Reading the edits to a minibinder against NADH:ubiquinone oxidoreductase

The target is the 24 kD subunit of NADH:ubiquinone oxidoreductase from the Terrabacteria group, or possibly one domain of it.

Target sequence: MTKENLYLCMGSACHQLGVYEVLPQLQELITRYDLEDKIELKGSFCLETCSVGIVMKFKEKVFTKINPENIETKFQEEILPSILAVVQ

Starting binder: GPGLSSSERALKEMREFRRRLIEALEEAGVKNEEEREALEVNKKILRNGPGEVSYEDAYKFLKAIRYLKNVPSKRLRRIVRKKAYPNQ

Folding the sequences together gives this model.
Amino acid sequence: MTKENLYLCMGSACHQLGVYEVLPQLQELITRYDLEDKIELKGSFCLETCSVGIVMKFKEKVFTKINPENIETKFQEEILPSILAVVQ
Amino acid sequence: GPGLSSSERALKEMREFRRRLIEALEEAGVKNEEEREALEVNKKILRNGPGEVSYEDAYKFLKAIRYLKNVPSKRLRRIVRKKAYPNQ
């Protein structure tokens, strides 16, 4: 299985919105679900979407309004299904 | 000529700010490990160009920014004002 990149916005707007907390939370989630061989967490300074919330990108999908309070739910609802969808 | 896109403009502004911050830190001289880490990670990101950074470099960068924003030194604030914000 090819490893997929998960990008988290590193732009200055995201610094004020809690990205310092979100980044390690994402890495802990990857470890918790034993996905280190499938997902590579990276920062990006050039995401395509400007928004008022933290932005992350996975498999060409952009997720906005990310914060420390919703990131676990967002990962479980959006990232896990897309990486675990093997048979349909 | 044609103008830069919003993403390209944001990236250019971040590169200029980072360059000025590096110059300020080098002029002031680093006094602790947090300042040394801030200097080194910003230099590495600047040298690698626009785009993406590893998880480790992203974490170091965000940690450094949080340190500089939350525990500002009078020494650093004075020098950063002179170099990074010369019209202040």
């Amino acid at each position: 299985m090819t490893k997929e990149n998960l990008y988290l916005c590193m732009g200055s707007a995201c610094h004020q919105l809690g990205v310092y907390e979100v980044l390690p939370q994402l890495q802990e989630l990857i470890t918790r679900y034993d996905l280190e061989d499938k997902i590579e967490l990276k920062g990006s300074f050039c995401l395509e979407t400007c928004s008022v919330g933290i932005v992350m990108k996975f498999k060409e999908k952009v997720f906005t309004k990310i914060n420390p309070e919703n990131i676990e739910t967002k990962f479980q609802e959006e990232i896990l299904p897309s990486i675990l969808a093997v048979v349909q | 000529g044609p103008g830069l896109s919003s993403s390209e403009r944001a990236l250019k502004e971040m590169r200029e700010f980072r360059r000025r911050l590096i110059e300020a830190l080098e002029e002031a001289g680093v006094k602790n490990e947090e300042e040394r880490e801030a200097l080194e990670v910003n230099k590495k990101i600047l040298r690698n160009g626009p785009g993406e950074v590893s998880y480790e470099d992203a974490y170091k960068f965000l940690k450094a920014i949080r340190y500089l924003k939350n525990v500002p030194s009078k020494r650093l604030r004075r020098i950063v004002r002179k170099k990074a914000y010369p019209n202040q």

Nothing here was measured; all structures and binding effects are computational predictions.

We begin with binder Leu11, which rests against target Phe45 from the first helix. Tighter or looser binding after Leu11 to Lys?

Prediction: Neither, really. Lys11 lies against target Cys46 instead, while binder Tyr59 and Lys63 reach target Pro24 and Tyr20. Lysine's hydrocarbon stem may be an adequate substitute for leucine here. The starting design remains the parent, the best so far, on which the next step builds.

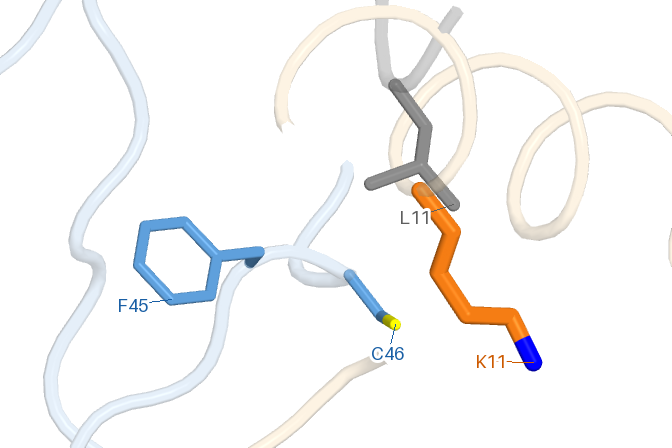
Leu11 to Lys near target Phe45 and Cys46, with the old side chain gray, the new one orange and target residues blue. Dashes in these pictures mark polar contacts in a single prediction; only those that persist from model to model count as bonds in the text.

Binder Ile65, in the third helix, touches target His15. What does Ile65 to Pro do to binding?

Prediction: It weakens binding greatly. No reliable bound arrangement emerges. Proline lacks the backbone NH that a helix needs for hydrogen bonding, so it probably distorts this one. We keep the parent.

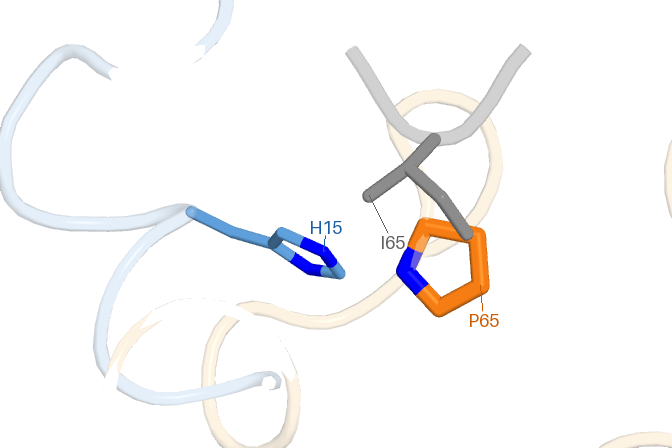
Ile65 to Pro near target His15, overlaid on the parent's pose.

On the same helix, binder Phe61 meets target Met10, His15 and Phe45. Judge the Phe61 to Lys variant: does binding drop?

Prediction: Yes, it drops sharply. The binder finds no convincing placement. The likely cause is a charge put where an aromatic ring sat among largely nonpolar neighbors. The edit is discarded.

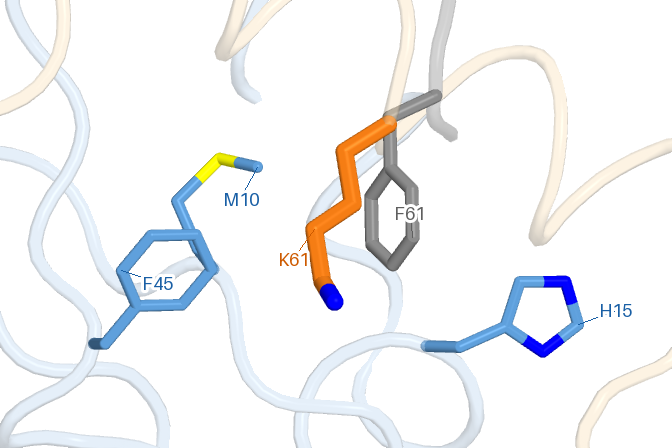
Phe61 to Lys beside target Met10, His15 and Phe45.

Binder Arg18, in the first helix, only grazes target Phe45. Would swapping the parent for the Arg18 to Leu variant improve our hit against the target?

Prediction: Yes, a large improvement. Yet Leu18 makes no lasting target contact, and binder Ile45 loses its hold on target Phe45. The contacts do not explain the gain; perhaps leucine stabilizes the binder's own fold. This variant becomes the parent.

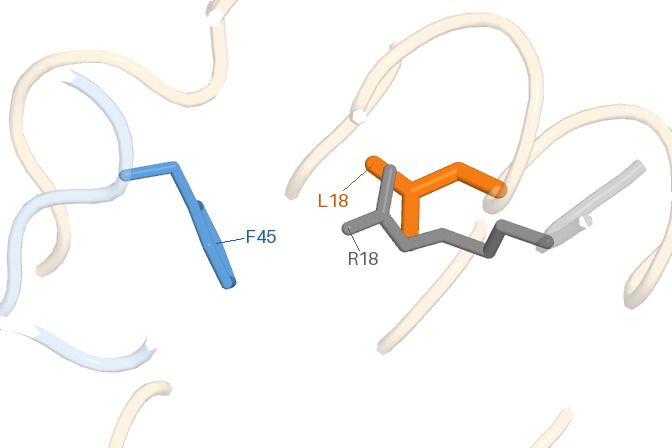
Arg18 to Leu near target Phe45.

Binder Pro50 touches target Phe45 and shares a backbone hydrogen bond with it. Binder Val53 pairs its backbone with target Gly43 and contacts both Gly43 and Phe45, while binder Tyr59 leans on target Tyr20 and Leu23. Tighter or looser after Pro50 to Val, Val53 to Phe and Tyr59 to Lys together?

Prediction: Much looser. Phe53 keeps the old contacts and adds target Met10, but Val50 disengages and Lys59 merely brushes Leu23. Lost packing or crowding by the new ring could be responsible, and we cannot separate them. None of the edits is kept.

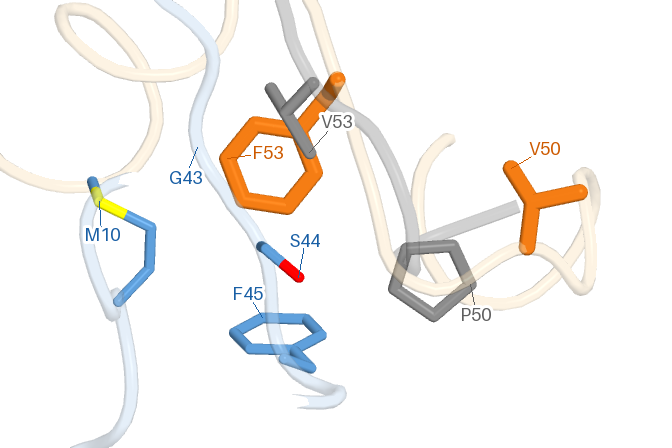
Val53 to Phe and Pro50 to Val, with target Met10, Gly43, Ser44 and Phe45.

Binder Ala84, in the fourth helix, sits against target His15. What does Ala84 to Tyr do to binding?

Prediction: It strengthens binding. Tyr84 covers target Ser12 as well as His15, although binder Phe61 and Ile65 let go of His15 and binder Leu62 leaves target Leu23. A broad ring plausibly fills space that alanine left empty. We carry Tyr84 forward.

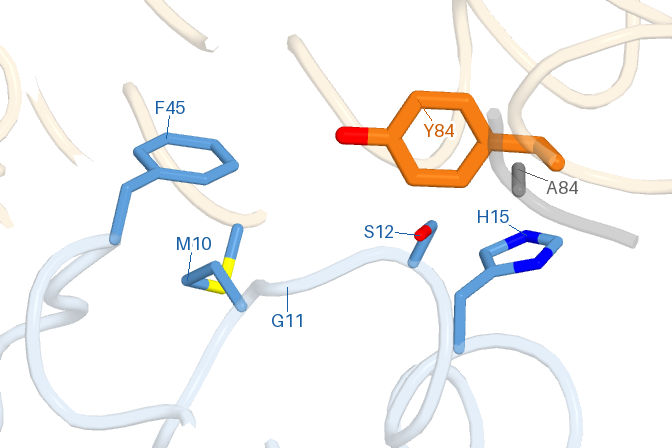
Ala84 to Tyr among target Met10, Gly11, Ser12, His15 and Phe45.

Binder Glu52 lies against target Tyr7 and Lys42, with a hydrogen bond to the first and a salt bridge to the second. Binder Arg66 touches target Tyr20, and Tyr84 covers target Ser12 and His15. Judge Glu52 to Gln, Arg66 to Lys and Tyr84 to Ile together: does binding drop?

Prediction: Yes, it drops. Gln52 trades the salt bridge for a hydrogen bond, and Lys66 stays on Tyr20. Ile84 keeps His15 and gains a backbone hydrogen bond to target Gln16, but gives up Ser12. Losing the ring is a reasonable suspect, though no edit is isolated. The parent stands.

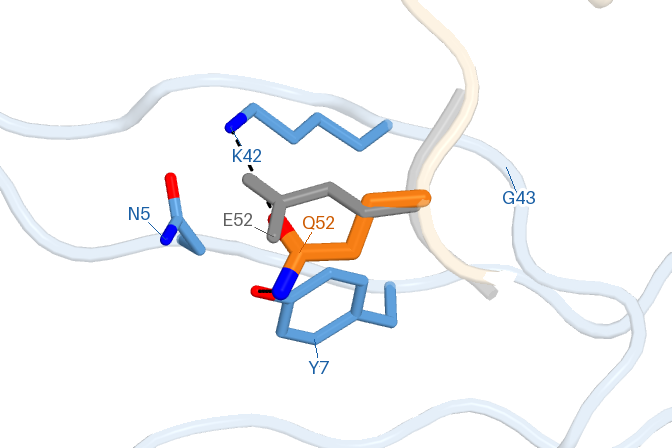
Glu52 to Gln beside target Tyr7, Lys42 and Gly43.

In this parent, binder Leu11 contacts target Cys46, Phe61 contacts target Phe45, and Leu62 nestles among target Met10, Val19 and Tyr20. Would a variant with Leu11 to Val, Phe61 to Ile and Leu62 to Phe improve our hit?

Prediction: No, a setback. Val11 retains Cys46, and Phe62 adds target His15 to the old contacts, but Ile61 leaves Phe45 and hardly reaches Met10. All three remain hydrophobic, so shape probably matters, though we cannot say at which position. We set them aside.

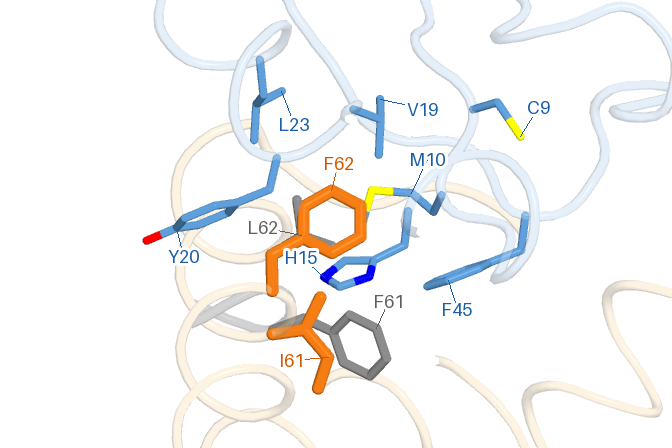
Leu62 to Phe and Phe61 to Ile, with target Met10, His15, Val19, Tyr20 and Phe45.

Binder Ala58, in the third helix, presses its methyl group against target Met10. Tighter or looser after Ala58 to Met?

Prediction: Far looser. Met58 touches more of the target, reaching Leu8, Met10, Leu23, Lys42 and Gly43. Its neighbors rearrange, however: binder Val53 and Phe61 pick up Met10 while Leu62 loses it. The long side chain seems to crowd a snug space, so the extra contacts need not mean a better fit. Ala58 stays.

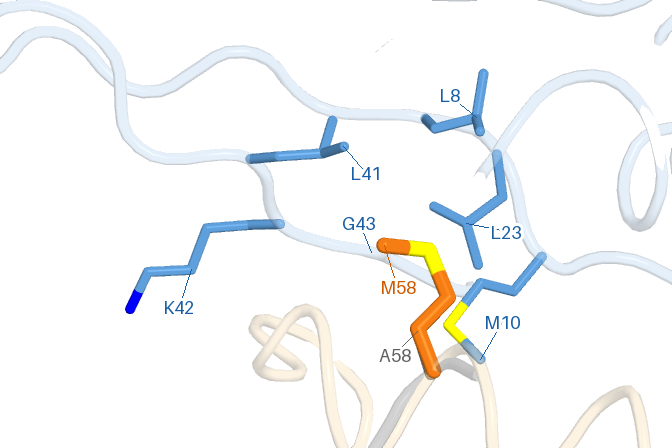
Ala58 to Met among target Leu8, Met10, Leu23, Lys42 and Gly43.

Binder Arg78, in the fourth helix, has no persistent contact with the target. What does Arg78 to Lys do to binding?

Prediction: Nothing notable; binding holds steady. Lys78 also stays clear of the target, and keeping the same charge away from the interface presumably disturbs little. The parent is unchanged.

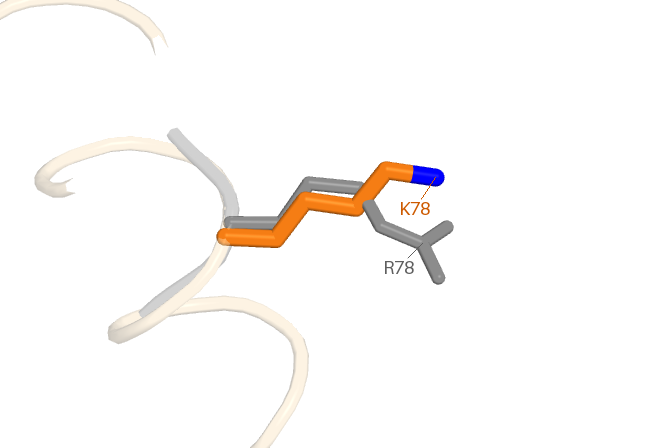
Arg78 to Lys, with no target residue close enough to draw.

Return to binder Glu52, bonded to target Tyr7 and Lys42, and Tyr84, on target Ser12 and His15. Add binder Leu76, which makes no regular target contact. Judge Glu52 to Ile, Leu76 to Val and Tyr84 to Trp together: does binding drop?

Prediction: No, it climbs. Ile52 forfeits the polar bonds but lies across target Tyr7, Lys42 and Ser44, and Val76 remains off the interface. Trp84 spans target Gly11, Ser12 and His15, with a backbone hydrogen bond to His15. Binder Ser6 gains a hydrogen bond to target Glu48, and binder Gly51 takes over from Pro50 in pairing with target Phe45.

Isoleucine suits a strand and tryptophan offers a wider ring, so either may help. The credit belongs to the set, which gives us our new parent.

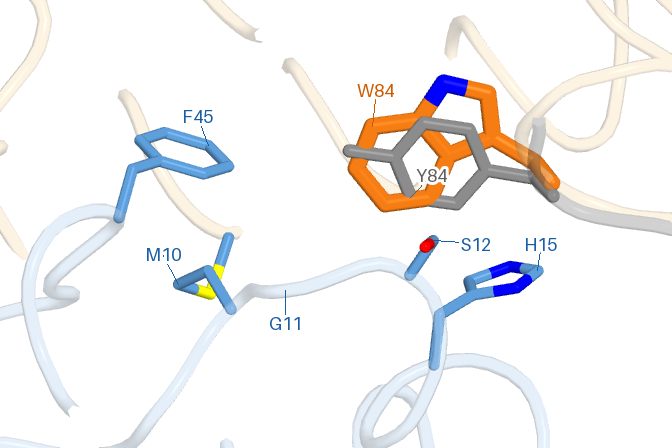
Tyr84 to Trp among target Met10, Gly11, Ser12, His15 and Phe45.

Binder Tyr55, in the third helix, lies against target Leu23, Gln27 and Leu41, and forms a backbone hydrogen bond with Leu41. Would the Tyr55 to Trp variant improve our hit?

Prediction: No, a large setback. Trp55 touches the same residues but loses the hydrogen bond. Farther off, binder Ser7 leaves target Cys46, Pro86 leaves target Gln16, and Trp84 loses its bond to target His15. The bulkier ring may shift the whole binder. We retain Tyr55.

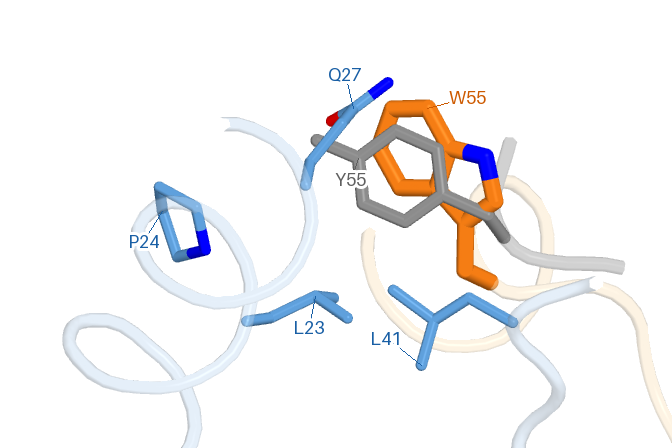
Tyr55 to Trp beside target Leu23, Pro24, Gln27 and Leu41.

Binder Tyr85, in the tail, both rests on target His15 and hydrogen bonds to it. Tighter or looser after Tyr85 to Thr?

Prediction: Looser. Thr85 makes no stable target contact, probably because it is too short. Binder Lys69 finds a hydrogen bond to His15, but Trp84 loses its own, and binder Ser6 and Ser7 release target Glu48 and Cys46. Tyr85 stays.

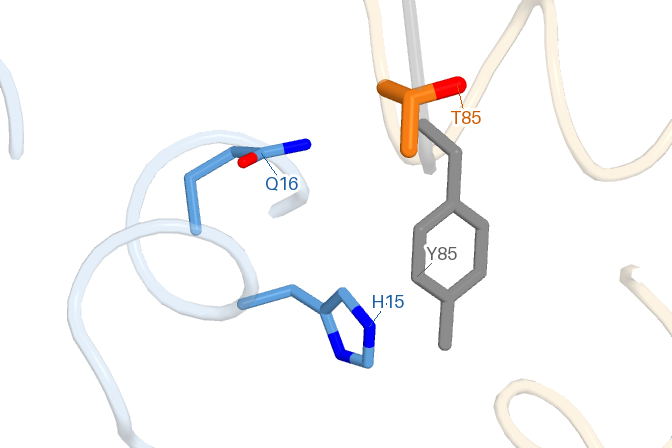
Tyr85 to Thr near target His15 and Gln16.

Binder Pro50 now only skims target Phe45, while Ala58 touches target Met10 and Leu62 sits among target Met10, Val19 and Tyr20. What do Pro50 to Arg, Ala58 to Thr and Leu62 to Gln together do to binding?

Prediction: They weaken it greatly. Arg50 has no settled contact, Thr58 reaches target Leu23 as well as Met10, and Gln62 holds only Tyr20. Binder Ile52 and Val53 also lose packing against target Ser44 and Gly43. Polar groups probably sit poorly on this greasy patch, but this step alone cannot apportion blame. We keep the parent.

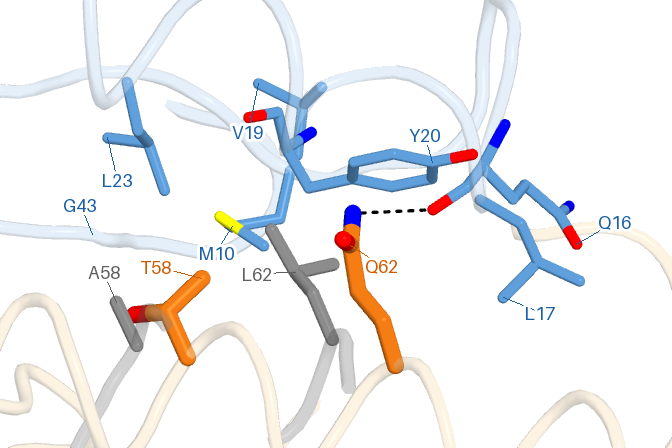
Leu62 to Gln and Ala58 to Thr, with target Met10, Val19, Tyr20 and Leu23.

Take binder Leu62 by itself, again among target Met10, Val19 and Tyr20. Judge the Leu62 to Gln variant: does binding drop?

Prediction: Yes, steeply. No trustworthy complex emerges. Glutamine is near leucine in size, but its amide needs hydrogen bond partners that this patch probably cannot supply. This edit could account for the previous result, although that does not clear its companions. Leu62 remains.

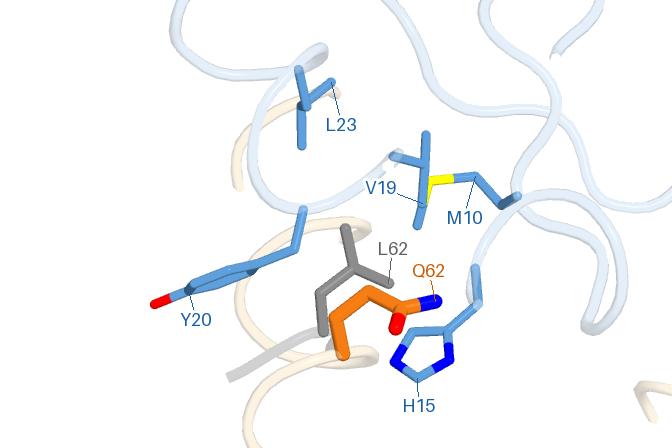
Leu62 to Gln overlaid on the parent's pose, with target Met10, His15, Val19, Tyr20 and Leu23.

Binder Val71 sits in a loop, with no sustained target contact. Would the Val71 to Ser variant improve our hit?

Prediction: No, it's a lateral change. Ser71 does not engage the target either, so a polar side chain appears tolerable here. The edit is not carried forward.

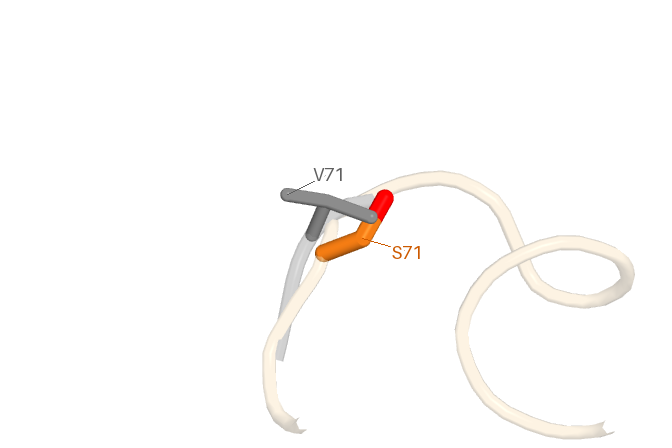
Val71 to Ser, with no target residue near enough to show.

Binder Arg66, in the third helix, leans on target Tyr20. Tighter or looser after Arg66 to Leu?

Prediction: Neither, really. Leu66 still meets Tyr20, as lysine did, suggesting that this contact needs a hydrocarbon surface more than a charge. Binder Ala58 gains target Leu23, while Ser7 loses its packing on target Cys46 and Trp84 its bond to target His15. The parent stands.

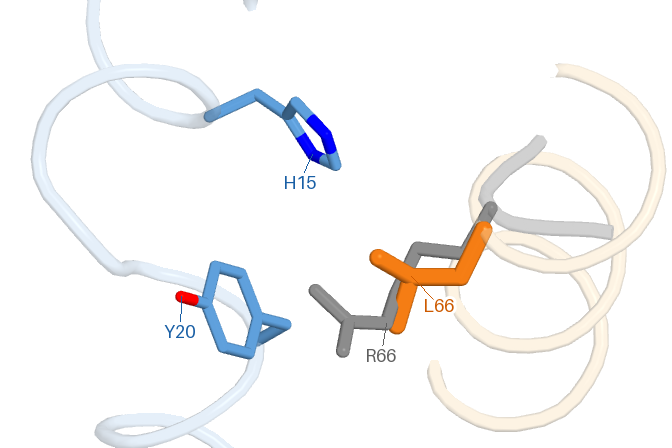
Arg66 to Leu near target His15 and Tyr20.

The best design overall therefore carries Arg18 to Leu, Glu52 to Ile, Leu76 to Val and Ala84 to Trp, by way of Tyr. Its interface is modelled with confidence, and it is predicted to bind far better than the start.

Final binder: GPGLSSSERALKEMREFLRRLIEALEEAGVKNEEEREALEVNKKILRNGPGIVSYEDAYKFLKAIRYLKNVPSKRVRRIVRKKWYPNQ

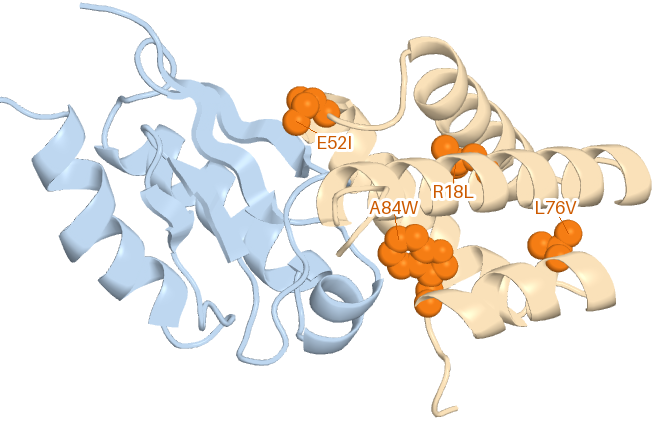
The whole final complex, with the target pale blue, the binder pale orange and side chains that differ from the start as orange spheres.

So what does this target want? The predictions favor a close hydrophobic fit from the binder's third helix: small Ala58 against target Met10, Leu62 among target Met10, Val19 and Tyr20, and aromatic Phe61 on target Phe45. Binder Tyr55 fits by target Leu23, Gln27 and Leu41, with Tyr59 covering target Tyr20 and Leu23.

They also favor backbone pairing along the target's strand and adjoining loop, with binder Gly51, Val53 and Tyr55 bonded to target Phe45, Gly43 and Leu41. Binder position 52 can do without its salt bridge, at least alongside the edits that accompanied isoleucine. Around target Ser12 and His15, the preference is for large aromatics at binder positions 84 and 85. Leucine is favored over arginine at binder position 18, for reasons the contacts leave open.

Binder positions 11, 66, 71 and 78 tolerate the single edits tried, with no predicted gain. What the predictions advise against is charge at 61, a polar side chain at 62, extra bulk at 55 or 58, a short side chain at 85, and proline in the helix at 65.